# Side-chain replacements in a minibinder against bacterial ATP synthase subunit delta

Target, bacterial ATP synthase subunit delta: MVQQLSSLRGSSAEALQVLGEQVDGDRYTLEEFAALADDLFRAAALLRSEPALRRAVTDVSTPAEAKSSLVHGLLDGKLGAPAVDLLAQAVGLRWVAARDLADAVEHLGVVAAVRSAGRRESVRLSDELFVVAQVVEENAELRIALSDPVRSTDDKRELLRGLLAQRALPATVALVEQALAGSFRSFHAAVSEYQKVAAATQGEGVALVRVARELTEAERTRLEQALSTQYGRPVHLNIEVDPSLLGGMRVEIGDDVIDGTVVSRLDDARRRLAG

Starting binder: MTIEELREKFEEFREAKRNGEISDIEEELKFLFNLGFELLELIRESDDEDDVEEAHILFFEARA

Modelled complex:
């Protein structure tokens, strides 16, 4: 089941859910998922750069078959058939806002990129994206280089590839490069969303945990279990030690922020059930 | 790599940076990315609680 973007609402959310079947995990080989991801990222970029196209393919007064034929006419032979077929289906669905189509196509590209890494590497992928987010957050010179409007996107891609070479999964590199597209309010926001998609694609949640002092393995296990119980799914922890944090713990998961008092109460409940 | 080897590489890096021997920001960033990836892999793969705890600590120190 494909994880939905939390920002899409109404018919756009329904359309994304329908399209999610086209990127289900058994549909393609890993290599085919990688190619599909690239094609979907290119399709989203095209929709964002061409307002007249975006309006034409989301216009509810235009018959779905005409919009699908336009997609085929424009993209057959230019993108792989899986991507063209997906987009042709997408333009026949109802979107609340014209930008929602491009956002949905990009999201499905992210899901395809995650699936291209394979199930065994999904946690590693999420962890690599976390490291990327942390290093960029802590290095002002890199942030400035990535946000510089004079520097070409190709130059930024080459910079990121050079920095990540030899250790990062190909899917990590693809997603980090896609984070440059400007579809989110910042590079960090894009990478953070991709972490959530990576974990959700494998049926897991992702929690960013900030603590004043390192957790013991036992404490980490208890927190993981408590959050997994509360959210009804496995939860993967990315833990950052921040000594400037005045006491306790802060947990960010999805849109929720949990302070140390809430975490302590979850711990208490778990101990009673275990005892 | 072992946590001891990663700690040693980090301390060599800090010493070199303190001495002005690392002037290329790209070299510094490549080191930080690679260290981060190695540490998270160790945390994910290791059965040794002490190694995992040290890896989290080193990860935090590398941010500074």
């Amino acid at each position: 089941m494909v994880q939905q973007l939390s920002s899409l609402r109404g018919s756009s959310a329904e359309a994304l859910q329908v399209l999610g079947e086209q990127v289900d995990g058994d549909r393609y080989t890993l290599e085919e998922f990688a190619a599909l991801a690239d094609d979907l990222f290119r399709a989203a970029a095209l929709l964002r750069s061409e307002p007249a196209l975006r309006r034409a393919v989301t216009d509810v007064s235009t018959p779905a078959e005409a919009k699908s034929s336009l997609v085929h006419g424009l993209l057959d032979g230019k993108l792989g058939a899986p991507a063209v077929d997906l987009l042709a289906q997408a333009v026949g669905l109802r979107w609340v806002a014209a930008r929602d189509l491009a956002d949905a196509v990009e999201h499905l590209g992210v899901v395809a990129a995650v699936r291209s890494a394979g199930r065994r590497e999904s946690v590693r992928l999420s962890d690599e994206l976390f490291v990327v987010a942390q290093v960029v957050e802590e290095n002002a010179e890199l942030r400035i280089a990535l946000s510089d409007p004079v520097r070409s996107t190709d130059d930024k891609r080459e910079l990121l590839r050079g920095l990540l070479a030899q250790r990062a999964l190909p899917a990590t590199v693809a997603l980090v490069e896609q984070a440059l597209a400007g579809s989110f309010r910042s590079f960090h926001a894009a990478v953070s969303e991709y972490q959530k998609v990576a974990a959700a694609t494998q049926g897991e949640g992702v929690a960013l945990v900030r603590v004043a002092r390192e957790l013991t393995e036992a404490e980490r296990t208890r927190l993981e279990q408590a959050l997994s119980t509360q959210y009804g799914r496995p939860v993967h922890l990315n833990i950052e030690v921040d000594p400037s944090l005045l006491g306790g713990m802060r947990v960010e998961i999805g849109d929720d922020v949990i302070d140390g008092t809430v975490v302590s109460r979850l711990d208490d409940a778990r101990r009673r059930l275990a005892g | 790599m072992t946590i001891e080897e990663l700690r040693e590489k980090f301390e060599e890096f800090r010493e070199a940076k303190r001495n002005g021997e690392i002037s290329d920001i790209e070299e510094e960033l490549k080191f930080l990315f690679n260290l981060g990836f190695e540490l998270l892999e160790l945390i994910r793969e290791s059965d040794d609680e002490d190694d995992v705890e040290e890896a989290h600590i080193l990860f935090f120190e590398a941010r500074a």

All structures and outcomes reported here came from computational prediction, not from measurement.

## 1. F37N+H56K

The starting design, the first reference, had no reliable placement on the target, so no contacts could be assigned to its F37 (helix 2) or H56 (helix 3). F37N+H56K was predicted to bind more weakly and was dropped. Its placement was also uncertain, leaving the loss unexplained.

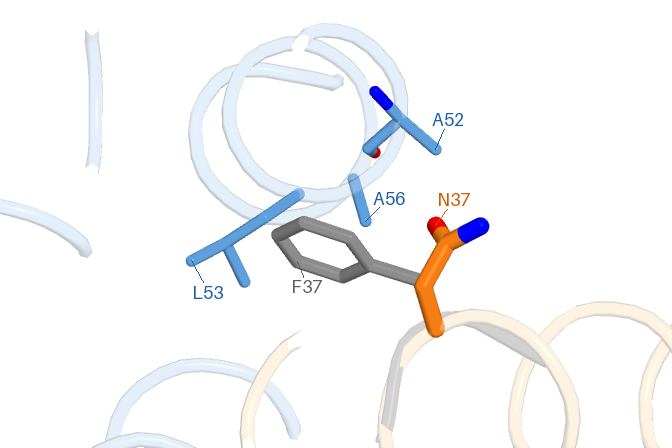
F37N near target A52, L53 and A56, with the old binder laid onto the new pose (old side chain gray, new one orange, target residues blue). The close-ups each come from a single predicted structure, whose polar contacts are dashed; the description keeps to bonds found in a majority of the models.

## 2. F37M+F60P

F37M+F60P removed aromatic rings from binder helices 2 and 3, neither with known partners. The result was a predicted loss. No dependable pose emerged; proline may have disturbed helix 3, but the two effects could not be separated.

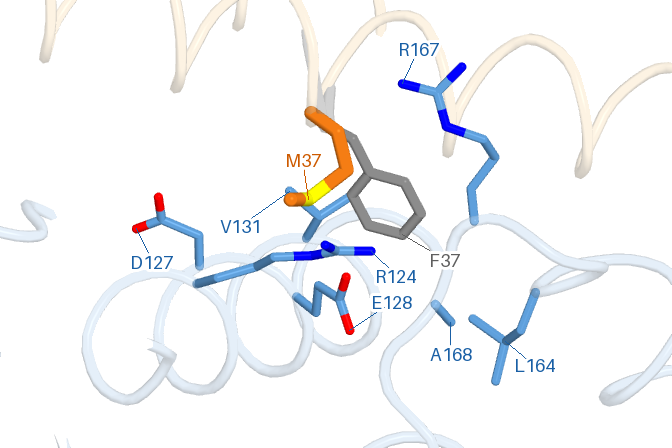
F37M with target R124, D127, E128, V131, L164, R167 and A168.

## 3. F37Q+F59W

F37Q+F59W made binder position 37 polar and enlarged a ring in helix 3, both at sites with undefined contacts. The pair was predicted to destabilize the complex. Placement remained unresolved, so no contact could account for this.

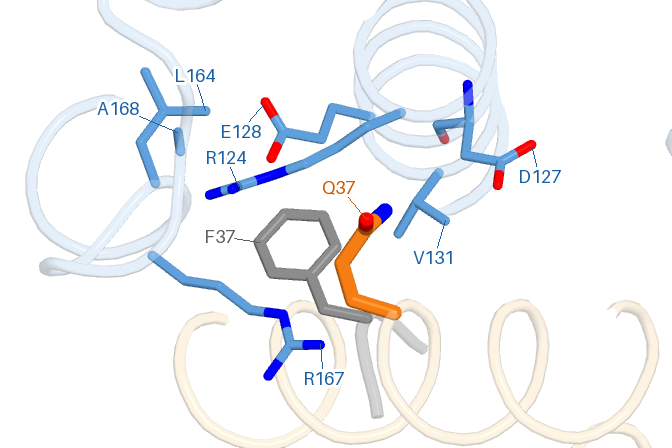
F37Q with target R124, D127, E128, V131, L164, R167 and A168.

## 4. F37A

F37A trimmed the binder's phenylalanine, its partners still unknown, to a methyl group. Weaker binding was predicted, again without a trustworthy pose. This single replacement suggested that the ring itself mattered, consistent with the three preceding variants.

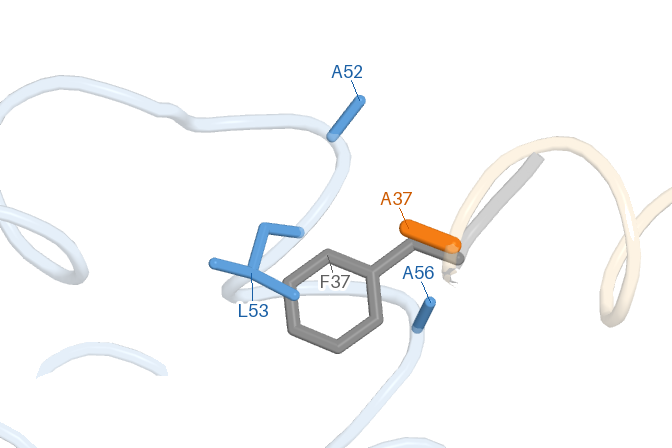
F37A near target A52, L53 and A56, with the old binder laid onto the new pose.

## 5. K30T+R44W

K30T+R44W removed two positive side chains with no assignable contacts from binder helix 2. Predicted binding was essentially unchanged, and the starting design remained the reference. With neither complex well defined, this said little about either position.

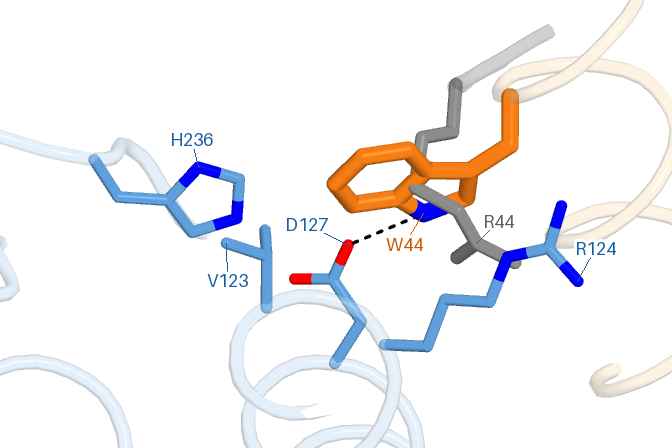
R44W with target V123, R124, D127 and H236.

## 6. E38Q

E38Q converted an acid in binder helix 2, with no established partner, to its amide. It gave a predicted gain and became the reference.

The binder now took a well-defined pose, with Q38 resting against target R167 and hydrogen bonding to it. Charge pairing would have favored glutamate, so the benefit may instead have come from the amide's hydrogen bonding or from reduced repulsion on a very acidic binder.

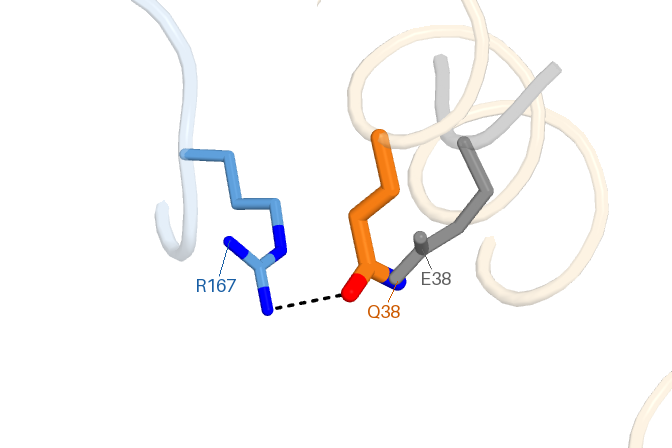
E38Q beside target R167.

## 7. L29Y

L29Y replaced a leucine in binder helix 2 that lay against target N139, L142 and L163. The variant was predicted to bind more tightly and was carried forward. Y29 kept those contacts and added a hydrogen bond to the backbone of target L142. That bond may have helped settle this early interface, although the comparison did not show it to be required.

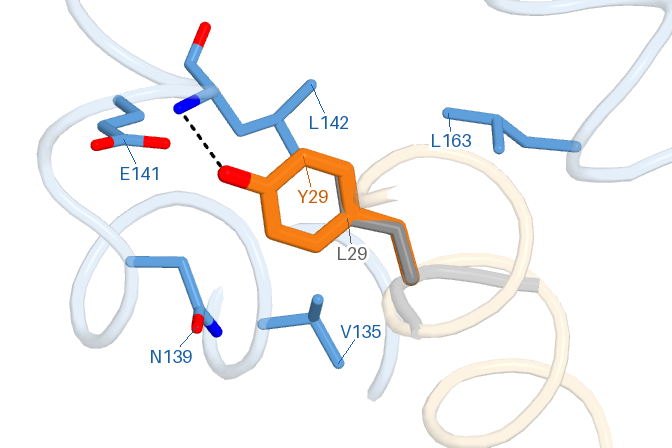
L29Y with target V135, N139, E141, L142 and L163.

## 8. K30D

K30D reversed the charge of a lysine in binder helix 2 that only grazed target G162, L163 and Q166. A large predicted loss followed, and K30 was retained. The variant could no longer be placed reliably. Such light contacts did not explain so large an effect; aspartate's short reach, negative charge or poor helix propensity may have contributed.

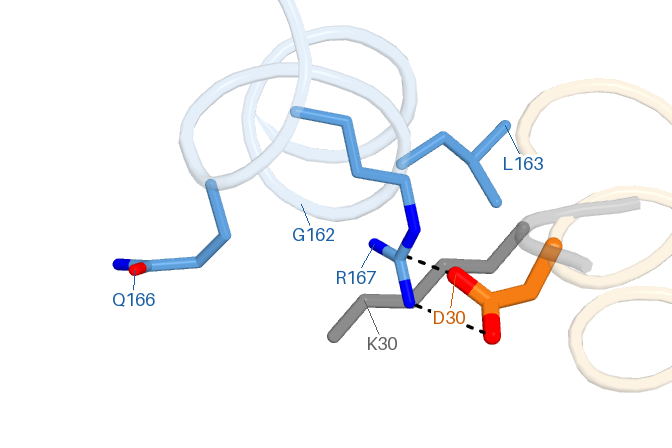
K30D with target G162, L163, Q166 and R167.

## 9. Q38Y

Q38Y put an aromatic ring where the binder's glutamine had touched and hydrogen bonded to target R167. It was predicted to destabilize the complex severely and was discarded. The defined pose disappeared. Together with variant 6, this suggested that a flexible, neutral amide suited this target loop better than an acid or a bulky ring.

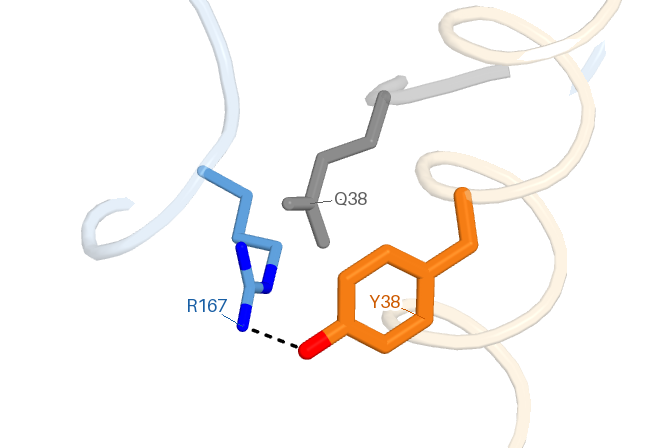
Q38Y beside target R167.

## 10. N34D+L40K

N34D+L40K changed two sites in binder helix 2. N34 had hydrogen bonded to target Q166 and leaned on R167, while L40 had covered target D127, F130 and V131. Tighter binding was predicted, and both replacements entered the reference.

Binder K40 lay along target D127 and F130 and formed a hydrogen bond to N238 on a target strand. D34 only brushed target L163 and R167. Elsewhere, binder F37 gained contact with target V132 and R167, and binder F60 with target V241. Lysine plausibly combined a leucine-like hydrocarbon stem with a far-reaching polar tip, but neither replacement was made alone.

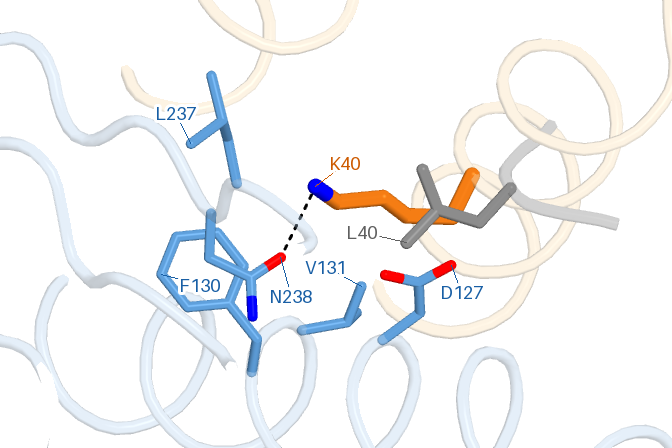
L40K with target D127, F130, V131, L237 and N238.

## 11. K30Q+F33Y

K30Q+F33Y altered binder K30, by now hydrogen bonded to target Q166, and its helix 2 neighbor F33, which sat among target V132, V135, L142, L163 and L164. The variant was predicted to bind far more weakly and was set aside. It had no reliable pose. Burying a hydroxyl in a nonpolar pocket could have been costly, as could giving up the lysine's hydrogen bond.

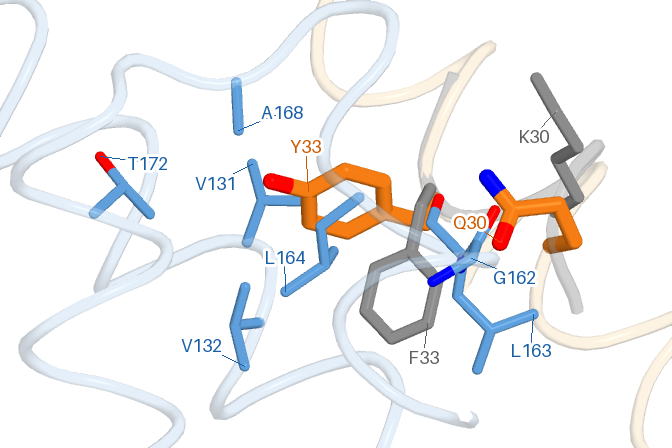
K30Q+F33Y laid onto the earlier design's pose, with target V131, V132, G162, L163, L164, A168 and T172.

## 12. Y29M+H56R

In Y29M+H56R, the outgoing tyrosine had contacted target N139, L142 and L163 and bonded to the L142 backbone. Binder H56, in helix 3, had touched and hydrogen bonded to target R220. The prediction showed no clear change, and the reference stood.

M29 preserved the packing without the backbone bond, while R56 stayed against target R220 despite their like charges. Both hydrogen bonds appeared dispensable here, although opposing effects could have canceled.

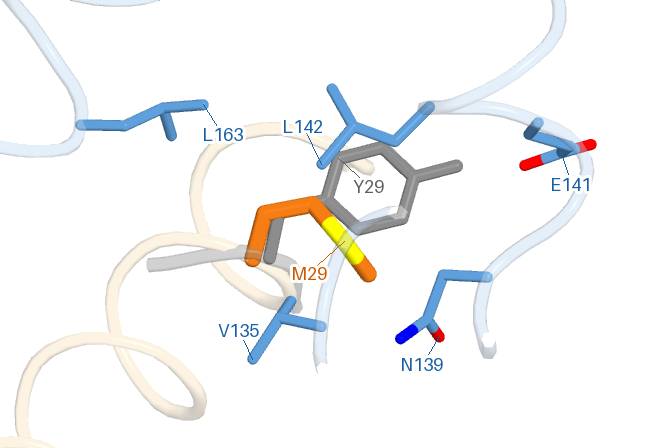
Y29M with target V135, N139, E141, L142 and L163.

## 13. D48N

D48N neutralized a binder loop residue that had no persistent contact with the target. Predicted binding stayed about level, and the replacement was not kept. N48 likewise found no steady partner, which probably explained the tolerance. The hydrogen bond from binder H56 to target R220 vanished at no evident cost.

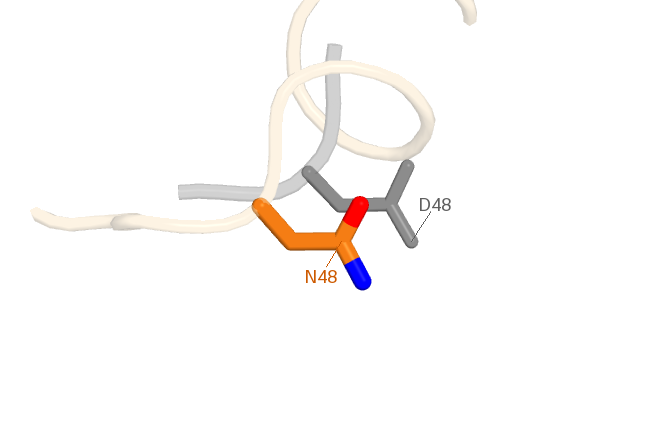
D48N, with no target residue near enough to be drawn.

## 14. F37W+R44H

F37W+R44H affected two residues of binder helix 2. F37 had nestled among target E128, V131, V132, L164, R167 and A168. R44 had lain against target V123, R124 and D127, forming a salt bridge with D127 despite the nearby positive charge of R124. The pair produced a large predicted loss and was rejected.

No dependable placement survived. Tryptophan may have been too large for the pocket, and the shorter, mostly neutral histidine probably could not keep the salt bridge. Either could have been responsible.

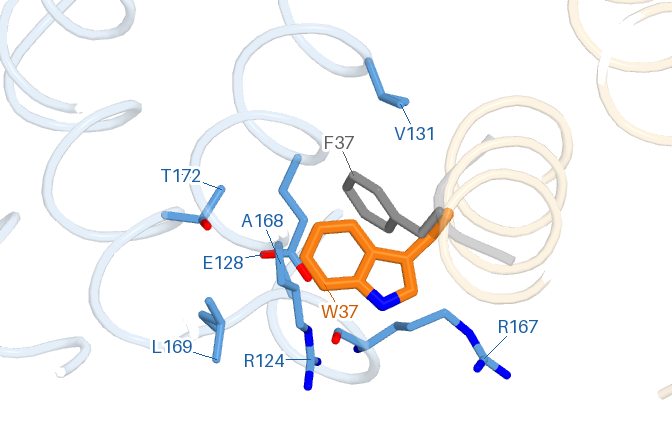
F37W laid onto the earlier design's pose, with target R124, E128, V131, R167, A168, L169 and T172.

## 15. F33Y+E53R

F33Y+E53R added a hydroxyl to binder F33, in its pocket of target valines and leucines, and reversed the charge of E53 in helix 3, which had only skimmed target T216 and E217. Much weaker binding was predicted, so the reference was unchanged.

The pose again became uncertain. Because variant 11 shared F33Y, a poorly tolerated buried hydroxyl was the simplest inference, though that replacement was never isolated.

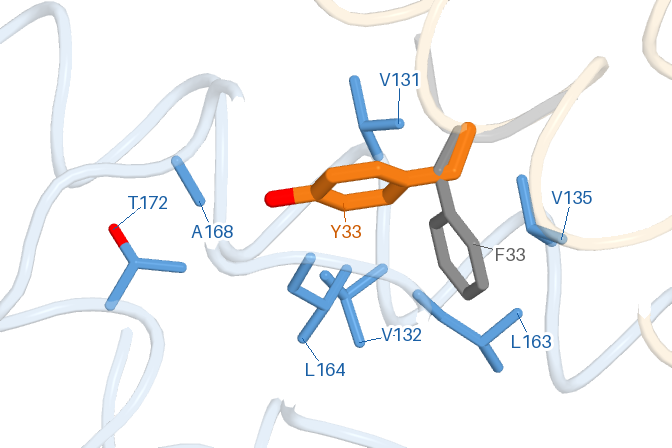
F33Y laid onto the earlier design's pose, with target V131, V132, V135, L163, L164, A168 and T172.

## 16. Y29S

Y29S shrank the binder tyrosine that spanned target N139, L142 and L163 and bonded to the L142 backbone. The predicted effect was roughly neutral, and Y29 stayed.

S29 hydrogen bonded to target N139 and still touched L163. Binder I25 gained contact with target L142, and binder R63 traded a hydrogen bond to the target V241 backbone for one to Q134. Binder R44 and F60 lost their packing against target D127 and V241, respectively. The new contacts may have offset the lost ones.

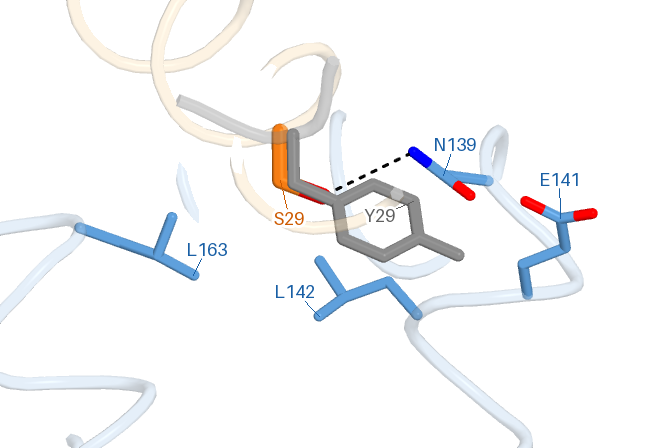
Y29S with target N139, E141, L142 and L163.

## 17. I25T+G36K

I25T+G36K replaced two residues of binder helix 2: I25, which had rested on target E141, and G36, which had scarcely reached target V131. The combination was predicted to stabilize the complex and became the reference.

K36 stretched over target V131 and V135 and hydrogen bonded to Q134, whereas T25 kept only slight contact with target E141. Binder F33 and K40 gained packing against target V131, and binder K30 against target L163. Binder Y29 lost its backbone bond, and F37 and R44 their packing against target V132 and D127, respectively. Filling the space over glycine with a helix-favoring side chain was the likelier cause, but a contribution from I25T could not be excluded.

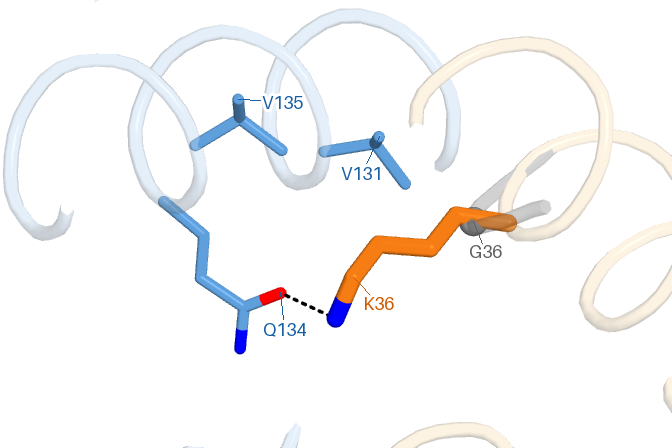
G36K with target V131, Q134 and V135.

## 18. K40H

K40H exchanged the binder lysine that lay across target D127, F130 and V131 and hydrogen bonded to N238. The predicted loss was large, and K40 was retained.

H40 touched the same helical residues but made no bond to target N238. The hydrogen bonds from binder K30 to target Q166 and from binder K36 to target Q134 also disappeared, as did K30's contact with target L163. Histidine probably lacked the reach and flexibility to hold this arrangement.

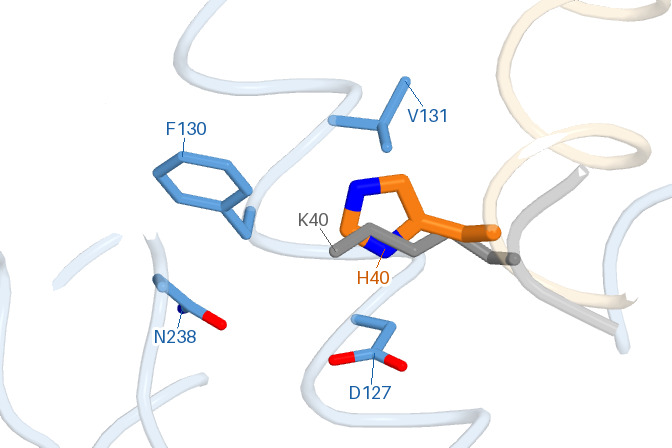
K40H with target D127, F130, V131 and N238.

## Final design and predicted preferences of the target

Variant 17 was the best overall. It carried I25T+L29Y+N34D+G36K+E38Q+L40K, had a confidently modelled interface, and was predicted to bind far more tightly than the starting design.

Final binder: MTIEELREKFEEFREAKRNGEISDTEEEYKFLFDLKFQLKELIRESDDEDDVEEAHILFFEARA

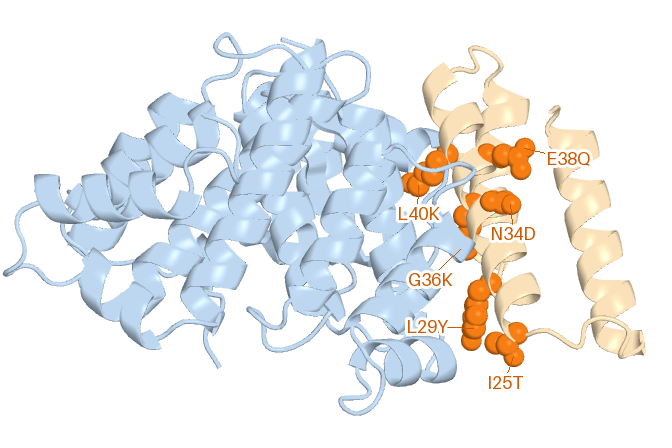
The final complex, with the target pale blue, the binder pale orange and side chains that differ from the start as orange spheres.

The predictions favored an interface carried by binder helix 2, with phenylalanines at 33 and 37 on the nonpolar target surface around V131 and L164. Every variant altering either ring gave a predicted loss, although only F37A was a single replacement. Binder helix 3 added support, with F59 against target F130, V131 and Q134, and F60 against target V241.

Around this core, the predictions favored long, flexible side chains with polar tips. Binder K30, K36, Q38 and K40 reached target Q166, Q134, R167 and N238, respectively. In the final model, binder D34, R44 and E53 formed salt bridges with target R167, D127 and R220, though their individual value was untested. Binder positions 29 and 48 were more tolerant.

The predictions argued most directly against alanine at binder position 37, aspartate at 30, glutamate or tyrosine at 38, and histidine at 40. On the weaker evidence of paired replacements, they also discouraged a hydroxyl on the ring at 33 and a larger ring at 37.